# Mutating a nanobody against a Eubacterium nuclease domain

The surface this nanobody covers is a helix with a neighbouring strand and loops, on a Phage-Barnase-EndoU-ColicinE5/D-RelE like nuclease 3 domain-containing protein from Eubacterium.

Target sequence: MVVLGYISEEIINTLRLDLSPGAPIYIGESNIRHMKKSHPEDYKRYRHLLKEILNDPDYVGINPSDQSIEFVKEIQMEDEFIKVAVRVSRNGKHYARTLYKLNTRRTLNFIRDGKLLKIDRKH

Starting nanobody: DVQLVESGGGVVQPGGSLRLSCVASGYTSIILLLGWYRQAPGKEREKVAHILYPGIISYADSAKGRFTISRDESKNTVYLQMNSLRPEDTAAYYCRAWTSTNDPAYWGQGTLVTVSS

Computed backbone of the complex, before any changes:
């Protein structure tokens, strides 16, 4: 079990989460197996971005169906948006559960509709 | 179909400025993304700046602090003001749009920017 990143104060404030800043985000072997099984080509292509997406997302949101925290990063070359979904487990720890490329048009519509919120960089 | 027409490219010396324009027409749905991309010889096309509806602006790291994107809603025109130009900014600059109902994205024909002494 490895720490990939942390839920920043910016993300907590943007999404109005009931969490202390700096809550760690873990990944375990079962999470990796799930990512490989669910979206094998996306895992292969984007797994090296997991830490970047979690620590420096461009957009964040809450999936109302399962309350997962969605971290989304825009890849500059082709308007690709890559999502990592994070969920709390029974032990109270946050785990990265899914990694895949989003449909660009649907993502742009979600941004328009306020379902994905832009993260502003602090200075 | 959406049409994108770029203008404003040219040859400038290092440190100079240029203003690119892109006029969008023919769209029947909301333009979700309108922006500028560039491709230098031998390199992959890259984002420079874009505006996402309803007004979220994003810049590539290479453009921050030197380039400014803006949109004139009344003319359906997006601009790229490029200041402090460097030889590395030499590229073909393309306008790009995504609409809410069309897939794939639309591209303009491109306008050439050359920065050389």
């Amino acid at each position: 079990m490895v720490v990939l990143g942390y839920i920043s104060e910016e993300i907590i404030n943007t999404l109005r989460l009931d969490l202390s800043p700096g809550a760690p985000i873990y990944i375990g072997e079962s999470n990796i197996r799930h990512m490989k099984k669910s979206h094998p080509e996306d895992y292969k292509r984007y797994r090296h971005l997991l830490k970047e997406i979690l620590n420096d997302p461009d957009y964040v949101g809450i999936n109302p169906s399962d309350q997962s925290i969605e971290f989304v990063k825009e890849i500059q070359m082709e308007d690709e948006f890559i999502k990592v979904a994070v969920r709390v487990s029974r032990n109270g720890k946050h785990y990265a559960r899914t990694l895949y490329k989003l449909n660009t048009r649907r993502t742009l519509n979600f941004i328009r509709d306020g379902k994905l919120l832009k993260i502003d960089r602090k200075h | 179909d959406v049409q994108l027409v770029e203008s404003g490219g040219g040859v400038v010396q290092p440190g100079g400025s240029l203003r690119l324009s892109c006029v969008a027409s023919g769209y029947t749905s909301i333009i979700l993304l309108l922006g500028w991309y560039r491709q230098a010889p031998g390199k992959e096309r890259e984002k420079v700046a874009h505006i996402l509806y309803p007004g979220i602006i994003s810049y590539a790291d290479s453009a921050k602090g030197r380039f400014t994107i803006s949109r004139d809603e009344s003319k359906n025109t997006v601009y790229l003001q490029m200041n402090s130009l460097r030889p590395e900014d030499t590229a073909a600059y393309y306008c790009r749009a995504w609409t809410s109902t069309n897939d794939p994205a639309y591209w303009g024909q491109g306008t050439l920017v050359t920065v050389s002494s």

The target's helix presents hydrophobic L108 and I111 among T104, R105, N109 and R112. Acidic E74 lies on the strand and D79 in a loop. The binder meets this surface with all three CDR loops and part of its framework.

Numbering runs sequentially along each chain, without an antibody scheme. All structures, and every gain, loss or tie in affinity, come from computation rather than measurement. Each step is compared with the parent sequence, the best design up to that point.

## Step 1: N102->Q

Binder N102, in CDR3, only grazes target R105. With glutamine here, predicted affinity rises, and the mutation joins the parent sequence. Q102 is one methylene longer but touches R105 just as lightly, so the contacts do not explain the gain.

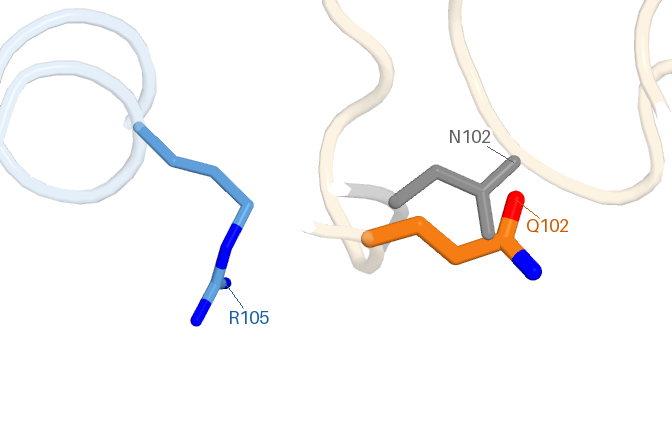
N102->Q beside target R105, with the old side chain gray, the new one orange and target residues blue. In every panel, a dashed line is a polar contact in that particular model; a bond that most other predictions lack is treated as absent in the text.

## Step 2: P54->T

Binder P54, in CDR2, has no lasting contact with the target. The threonine variant is predicted to bind more tightly and is carried forward. T54 brushes target I111 and R112, and binder I30 now packs against R112. Removing proline's backbone constraint may let the loops settle closer to the helix.

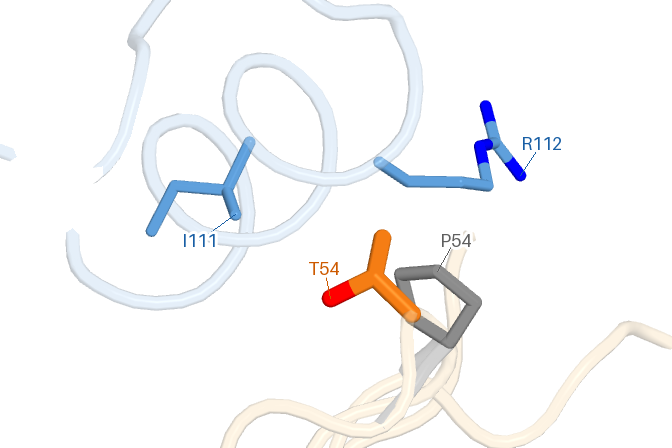
P54->T with target I111 and R112.

## Step 3: L52->I

Binder L52, in CDR2, rests against target L108 and I111. Its isomer isoleucine lowers predicted affinity, so leucine stays. I52 reaches the same two residues, but binder W98 loses its hydrogen bond to target D79. Branching nearer the backbone may shift how the binder sits.

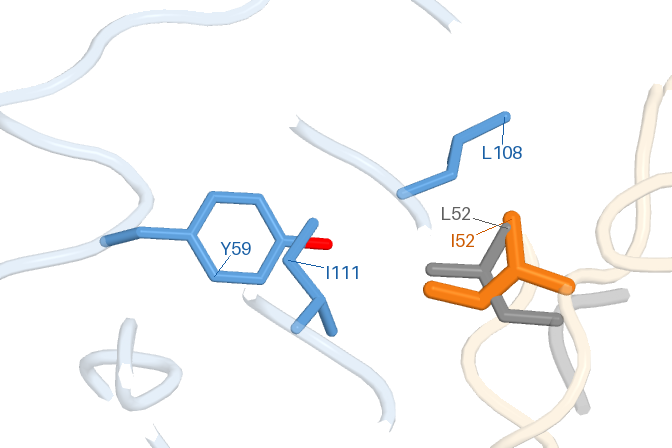
L52->I with target Y59, L108 and I111.

## Step 4: L32->S/I56->L/Q102->E

In the binder, CDR1 residue L32 packs against target L108, N109 and R112, CDR2 residue I56 lies against target K118, and Q102 skims target R105. The triple mutant is predicted to bind far more weakly and is discarded. It has no reliable modelled position on the target. Trading leucine for small, polar serine plausibly costs packing, but the three effects cannot be separated.

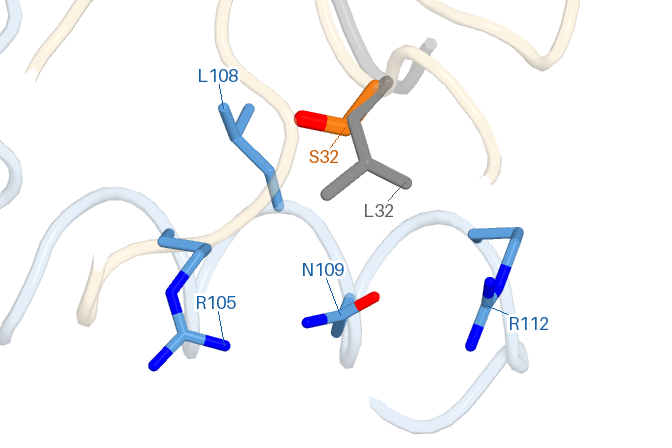
L32->S, overlaid on the parent's pose, with target R105, L108, N109 and R112.

## Step 5: W98->L

Binder W98, in CDR3, hydrogen-bonds to target D79 and packs against T104, R105 and L108. Predicted affinity falls steeply with leucine, and the parent sequence stands. L98 keeps only the R105 contact, while binder Y37 stops packing on D79. Leucine is hydrophobic too, but probably cannot span this space as a flat ring does.

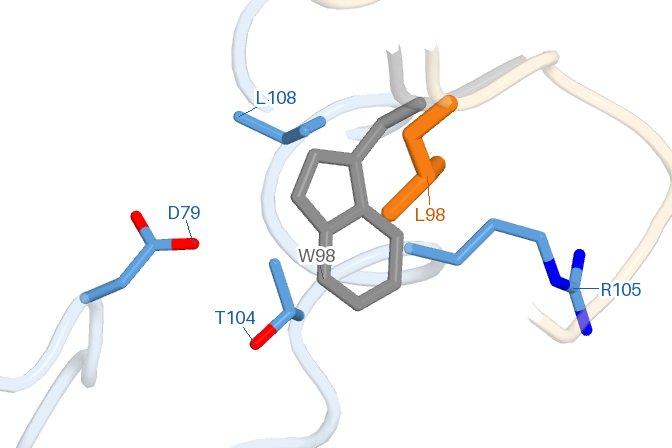
W98->L with target D79, T104, R105 and L108.

## Step 6: D103->Y

Binder D103, in CDR3, packs against target R105 and forms a salt bridge with it. The tyrosine variant is predicted to bind worse and is dropped. Y103 finds no steady partner, and binder L52 loses its packing on target L108. The likely cost is the charge pair, which neutral tyrosine cannot supply.

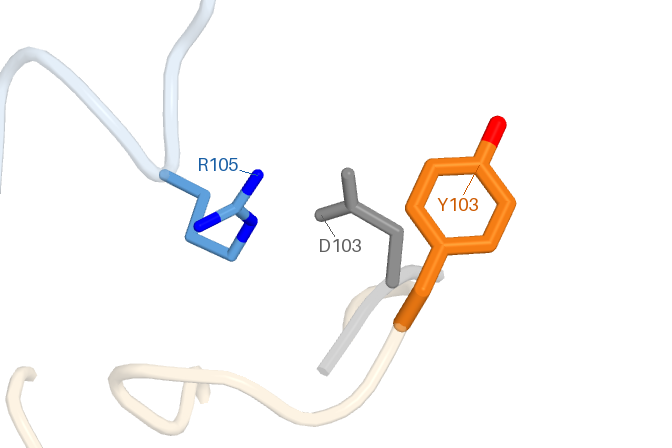
D103->Y beside target R105.

## Step 7: L52->Y/I56->T/T101->V

Binder L52 covers target L108 and I111, binder I56 meets target K118, and binder T101, in CDR3, lightly touches target R105. Predicted affinity is much lower for this combination, which is not kept. The model cannot place it with confidence. Tyrosine may crowd the helix and threonine may offer less greasy surface to the lysine's stem, but neither is tested alone.

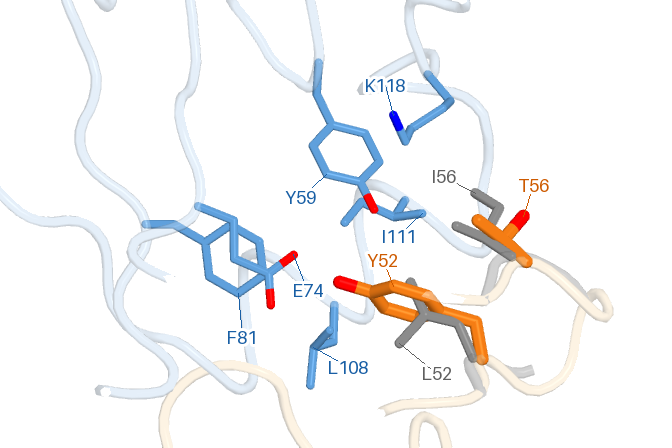
L52->Y and I56->T, overlaid on the parent's pose, with target Y59, E74, F81, L108, I111 and K118.

## Step 8: I30->K/L32->N/Y59->F

In CDR1, binder I30 leans on target R112, and L32 on target L108, N109 and R112. The binder's Y59, in CDR2, grazes target Q76. This variant is predicted to bind far worse and is set aside. No dependable pose emerges. Lysine could repel R112 and asparagine could weaken hydrophobic packing, though the loss belongs to the set as a whole.

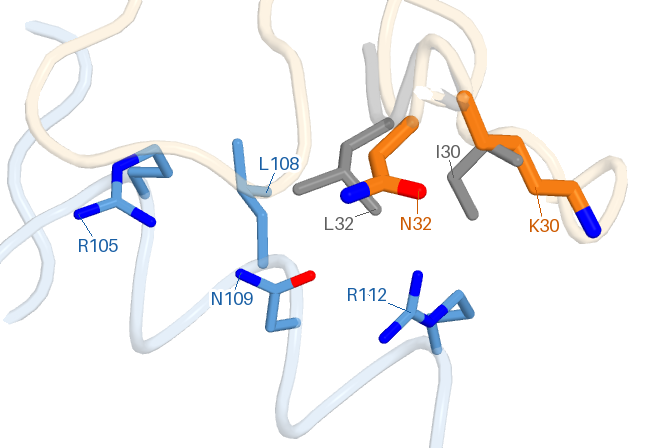
L32->N and I30->K, overlaid on the parent's pose, with target R105, L108, N109 and R112.

## Step 9: Y53->W/S58->L/R96->K

In CDR2, binder Y53 packs against target R112, and S58 brushes target E74 and Q76. Binder R96, in CDR3, forms a salt bridge with target D79. Predicted affinity drops sharply, leaving the parent sequence in place. The bound arrangement is uncertain, so any explanation is tentative: tryptophan and leucine add bulk, while lysine keeps the charge but lacks arginine's forked hydrogen-bonding tip.

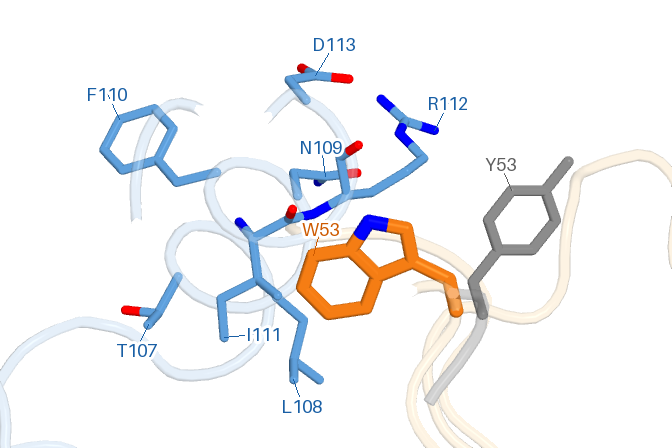
Y53->W, overlaid on the parent's pose, with target residues T107 through D113.

## Step 10: W98->Y

Binder W98 again starts with its hydrogen bond to target D79 and its packing on T104, R105 and L108. With tyrosine, predicted affinity is about unchanged, and tryptophan is retained. Y98 packs against D79, T104 and L108 without the hydrogen bond. Set beside the leucine result, this suggests that an aromatic ring reaching L108 matters more than that bond.

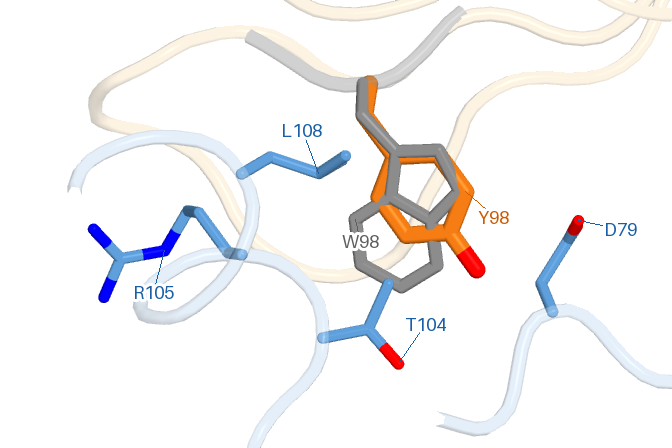
W98->Y with target D79, T104, R105 and L108.

## Step 11: L52->E

Glutamate replaces the binder leucine that covers target L108 and I111. The variant is predicted to bind much more weakly and is rejected. It cannot be placed reliably on the target. Burying a carboxylate against hydrophobic side chains would strip away its water and offer little in return, a likely reason for the loss.

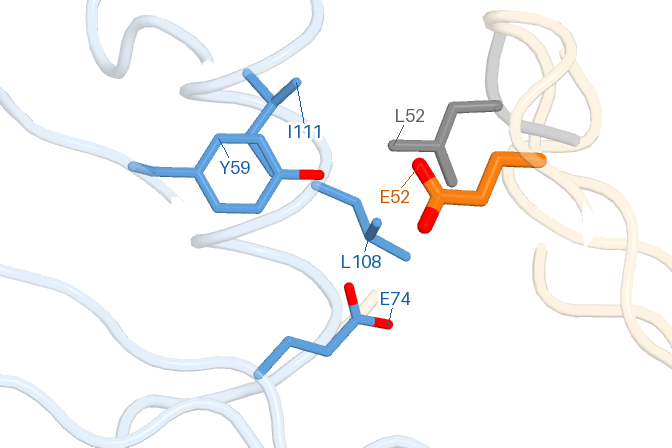
L52->E with target Y59, E74, L108 and I111.

## Step 12: L52->G

Glycine removes the side chain with which binder L52 meets target L108 and I111. Predicted affinity is far lower, so leucine remains. No trustworthy pose is found. Glycine probably leaves a gap and loosens CDR2. Together with isoleucine and glutamate, it suggests that this position needs both hydrophobic bulk and a particular shape.

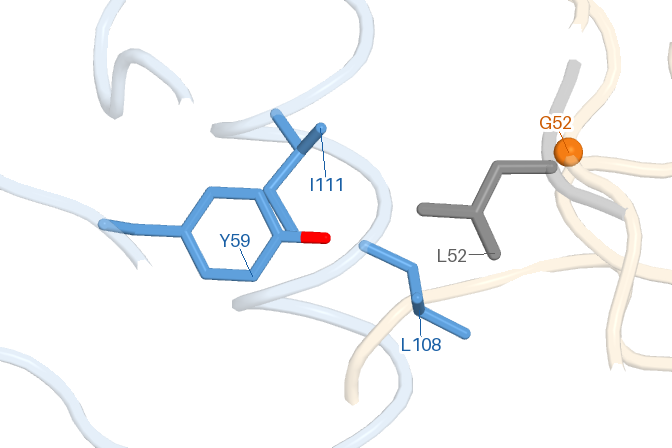
L52->G, overlaid on the parent's pose, with target Y59, L108 and I111.

## Step 13: I30->A/L32->W/W98->N

Binder I30 and L32 share target R112, with L32 also on L108 and N109. Binder W98 bridges target D79 and the helix. The combination is predicted to bind much worse and goes no further. Its placement on the target is unresolved. Two side chains shrink and one grows, which may spoil the fit along the helix, but no single mutation can be blamed.

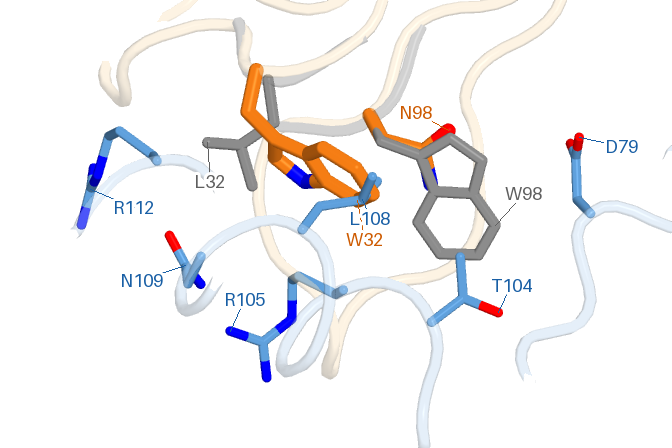
L32->W and W98->N, overlaid on the parent's pose, with target D79, T104, R105, L108, N109 and R112.

## Step 14: W98->H/P104->E/A105->P

Binder W98 contacts target D79, T104, R105 and L108, whereas binder P104 and A105, further along CDR3, have no steady target partners. Predicted affinity is higher, and all three mutations enter the parent sequence.

H98 packs only against target L108, and binder E104 and P105 still make no lasting contact. Binder D103 gains a hydrogen bond to target N103 and stops packing on target R105, though their salt bridge survives. Binder Y37 loses its packing on target D79, and binder S100 its backbone hydrogen bond to R105. These contacts do not readily explain the gain. Moving the proline may reshape CDR3 favorably, but no mutation can take the credit alone.

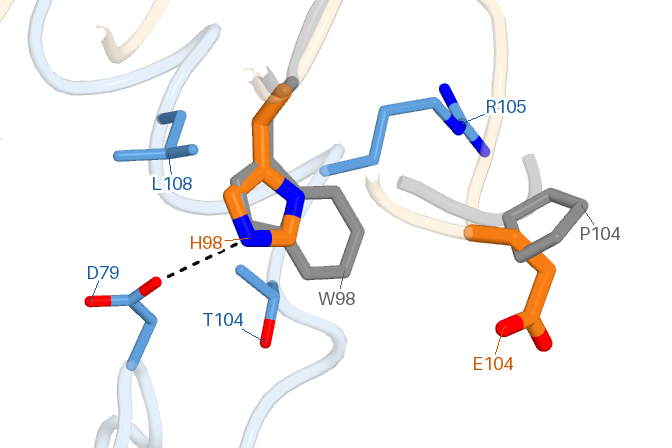
W98->H and P104->E with target D79, T104, R105 and L108.

## Step 15: H98->Y

Binder H98 rests on target L108. The tyrosine variant is predicted to bind about equally well, and histidine stays. Y98 keeps L108 and adds target T104. Tyrosine has now matched both tryptophan and histidine, which suggests that several rings serve here and that histidine alone may not explain the preceding gain.

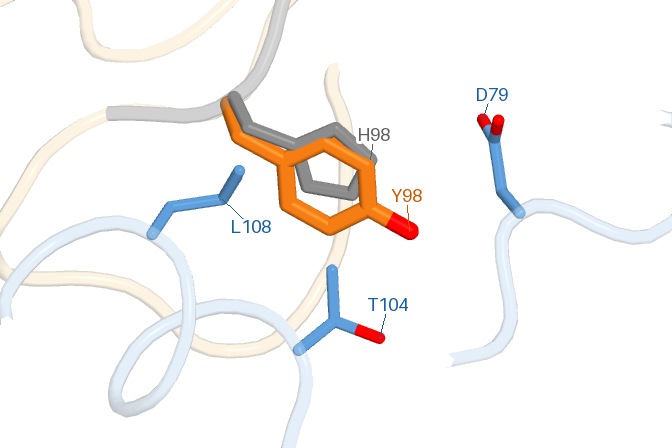
H98->Y with target D79, T104 and L108.

## Step 16: Q102->S

Binder Q102 makes only glancing contact with target R105. Serine leaves predicted affinity essentially level, so glutamine is kept. S102 grazes the same arginine. Since a short side chain does as well, extra reach is unlikely to explain glutamine's earlier advantage over asparagine.

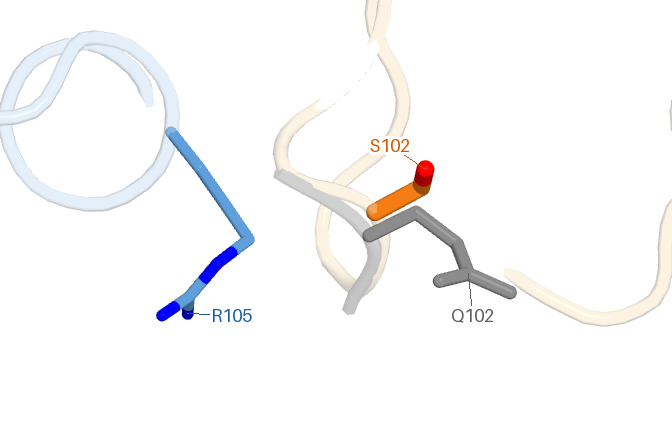
Q102->S beside target R105.

## Step 17: S100->R

Binder S100, in CDR3, hydrogen-bonds through its backbone to target N109. With arginine, predicted affinity falls, and the mutation is not adopted. R100 keeps that bond, adds another hydrogen bond and packing with N109, and forms a salt bridge with target D113. However, it sits near positively charged target R112, and binder I30 loses its packing there. Repulsion and that lost contact may outweigh the additions.

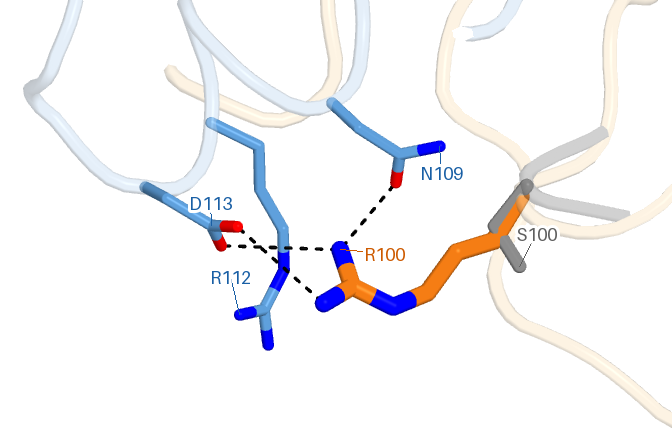
S100->R with target N109, R112 and D113.

## The resulting design

The best design comes from step 14 and carries P54->T/W98->H/N102->Q/P104->E/A105->P. It is predicted to bind far more tightly than the starting nanobody, with a confidently modelled interface.

Final sequence: DVQLVESGGGVVQPGGSLRLSCVASGYTSIILLLGWYRQAPGKEREKVAHILYTGIISYADSAKGRFTISRDESKNTVYLQMNSLRPEDTAAYYCRAHTSTQDEPYWGQGTLVTVSS

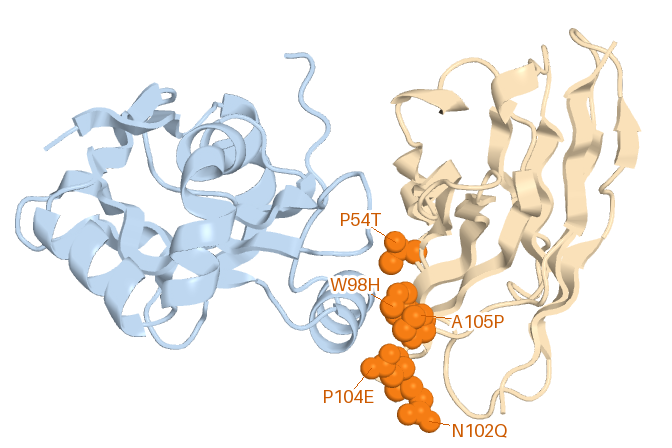
The final complex, with the target pale blue, the binder pale orange and side chains that differ from the start as orange spheres.

## What this target wants from a binder

The predictions favor close hydrophobic packing around target L108, supplied by binder L32, L33, L52 and residue 98. Position 52, which also covers target I111, favors leucine over isoleucine, glutamate or glycine. Position 98 favors an aromatic ring, with tryptophan, tyrosine and histidine all accommodated.

Target R112 is covered by the uncharged binder residues I30, L32, Y53 and T54, with threonine preferred to proline at 54. Binder I56 packs against target K118. Evidence for keeping I30, L32, Y53 and I56 is less direct, because they change only in combinations.

Around this core, the modelled interface pairs opposite charges: binder D103 with target R105, binder R96 with target D79, and binder framework K47 with target E74. Binder Y37 and H50 add hydrogen bonds to D79. Of these charge pairs, only the first is probed alone, and it favors keeping the acid.

The predictions argue against a charge or a gap at binder position 52, leucine at 98, tyrosine at 103, and arginine at 100, where its charge approaches target R112.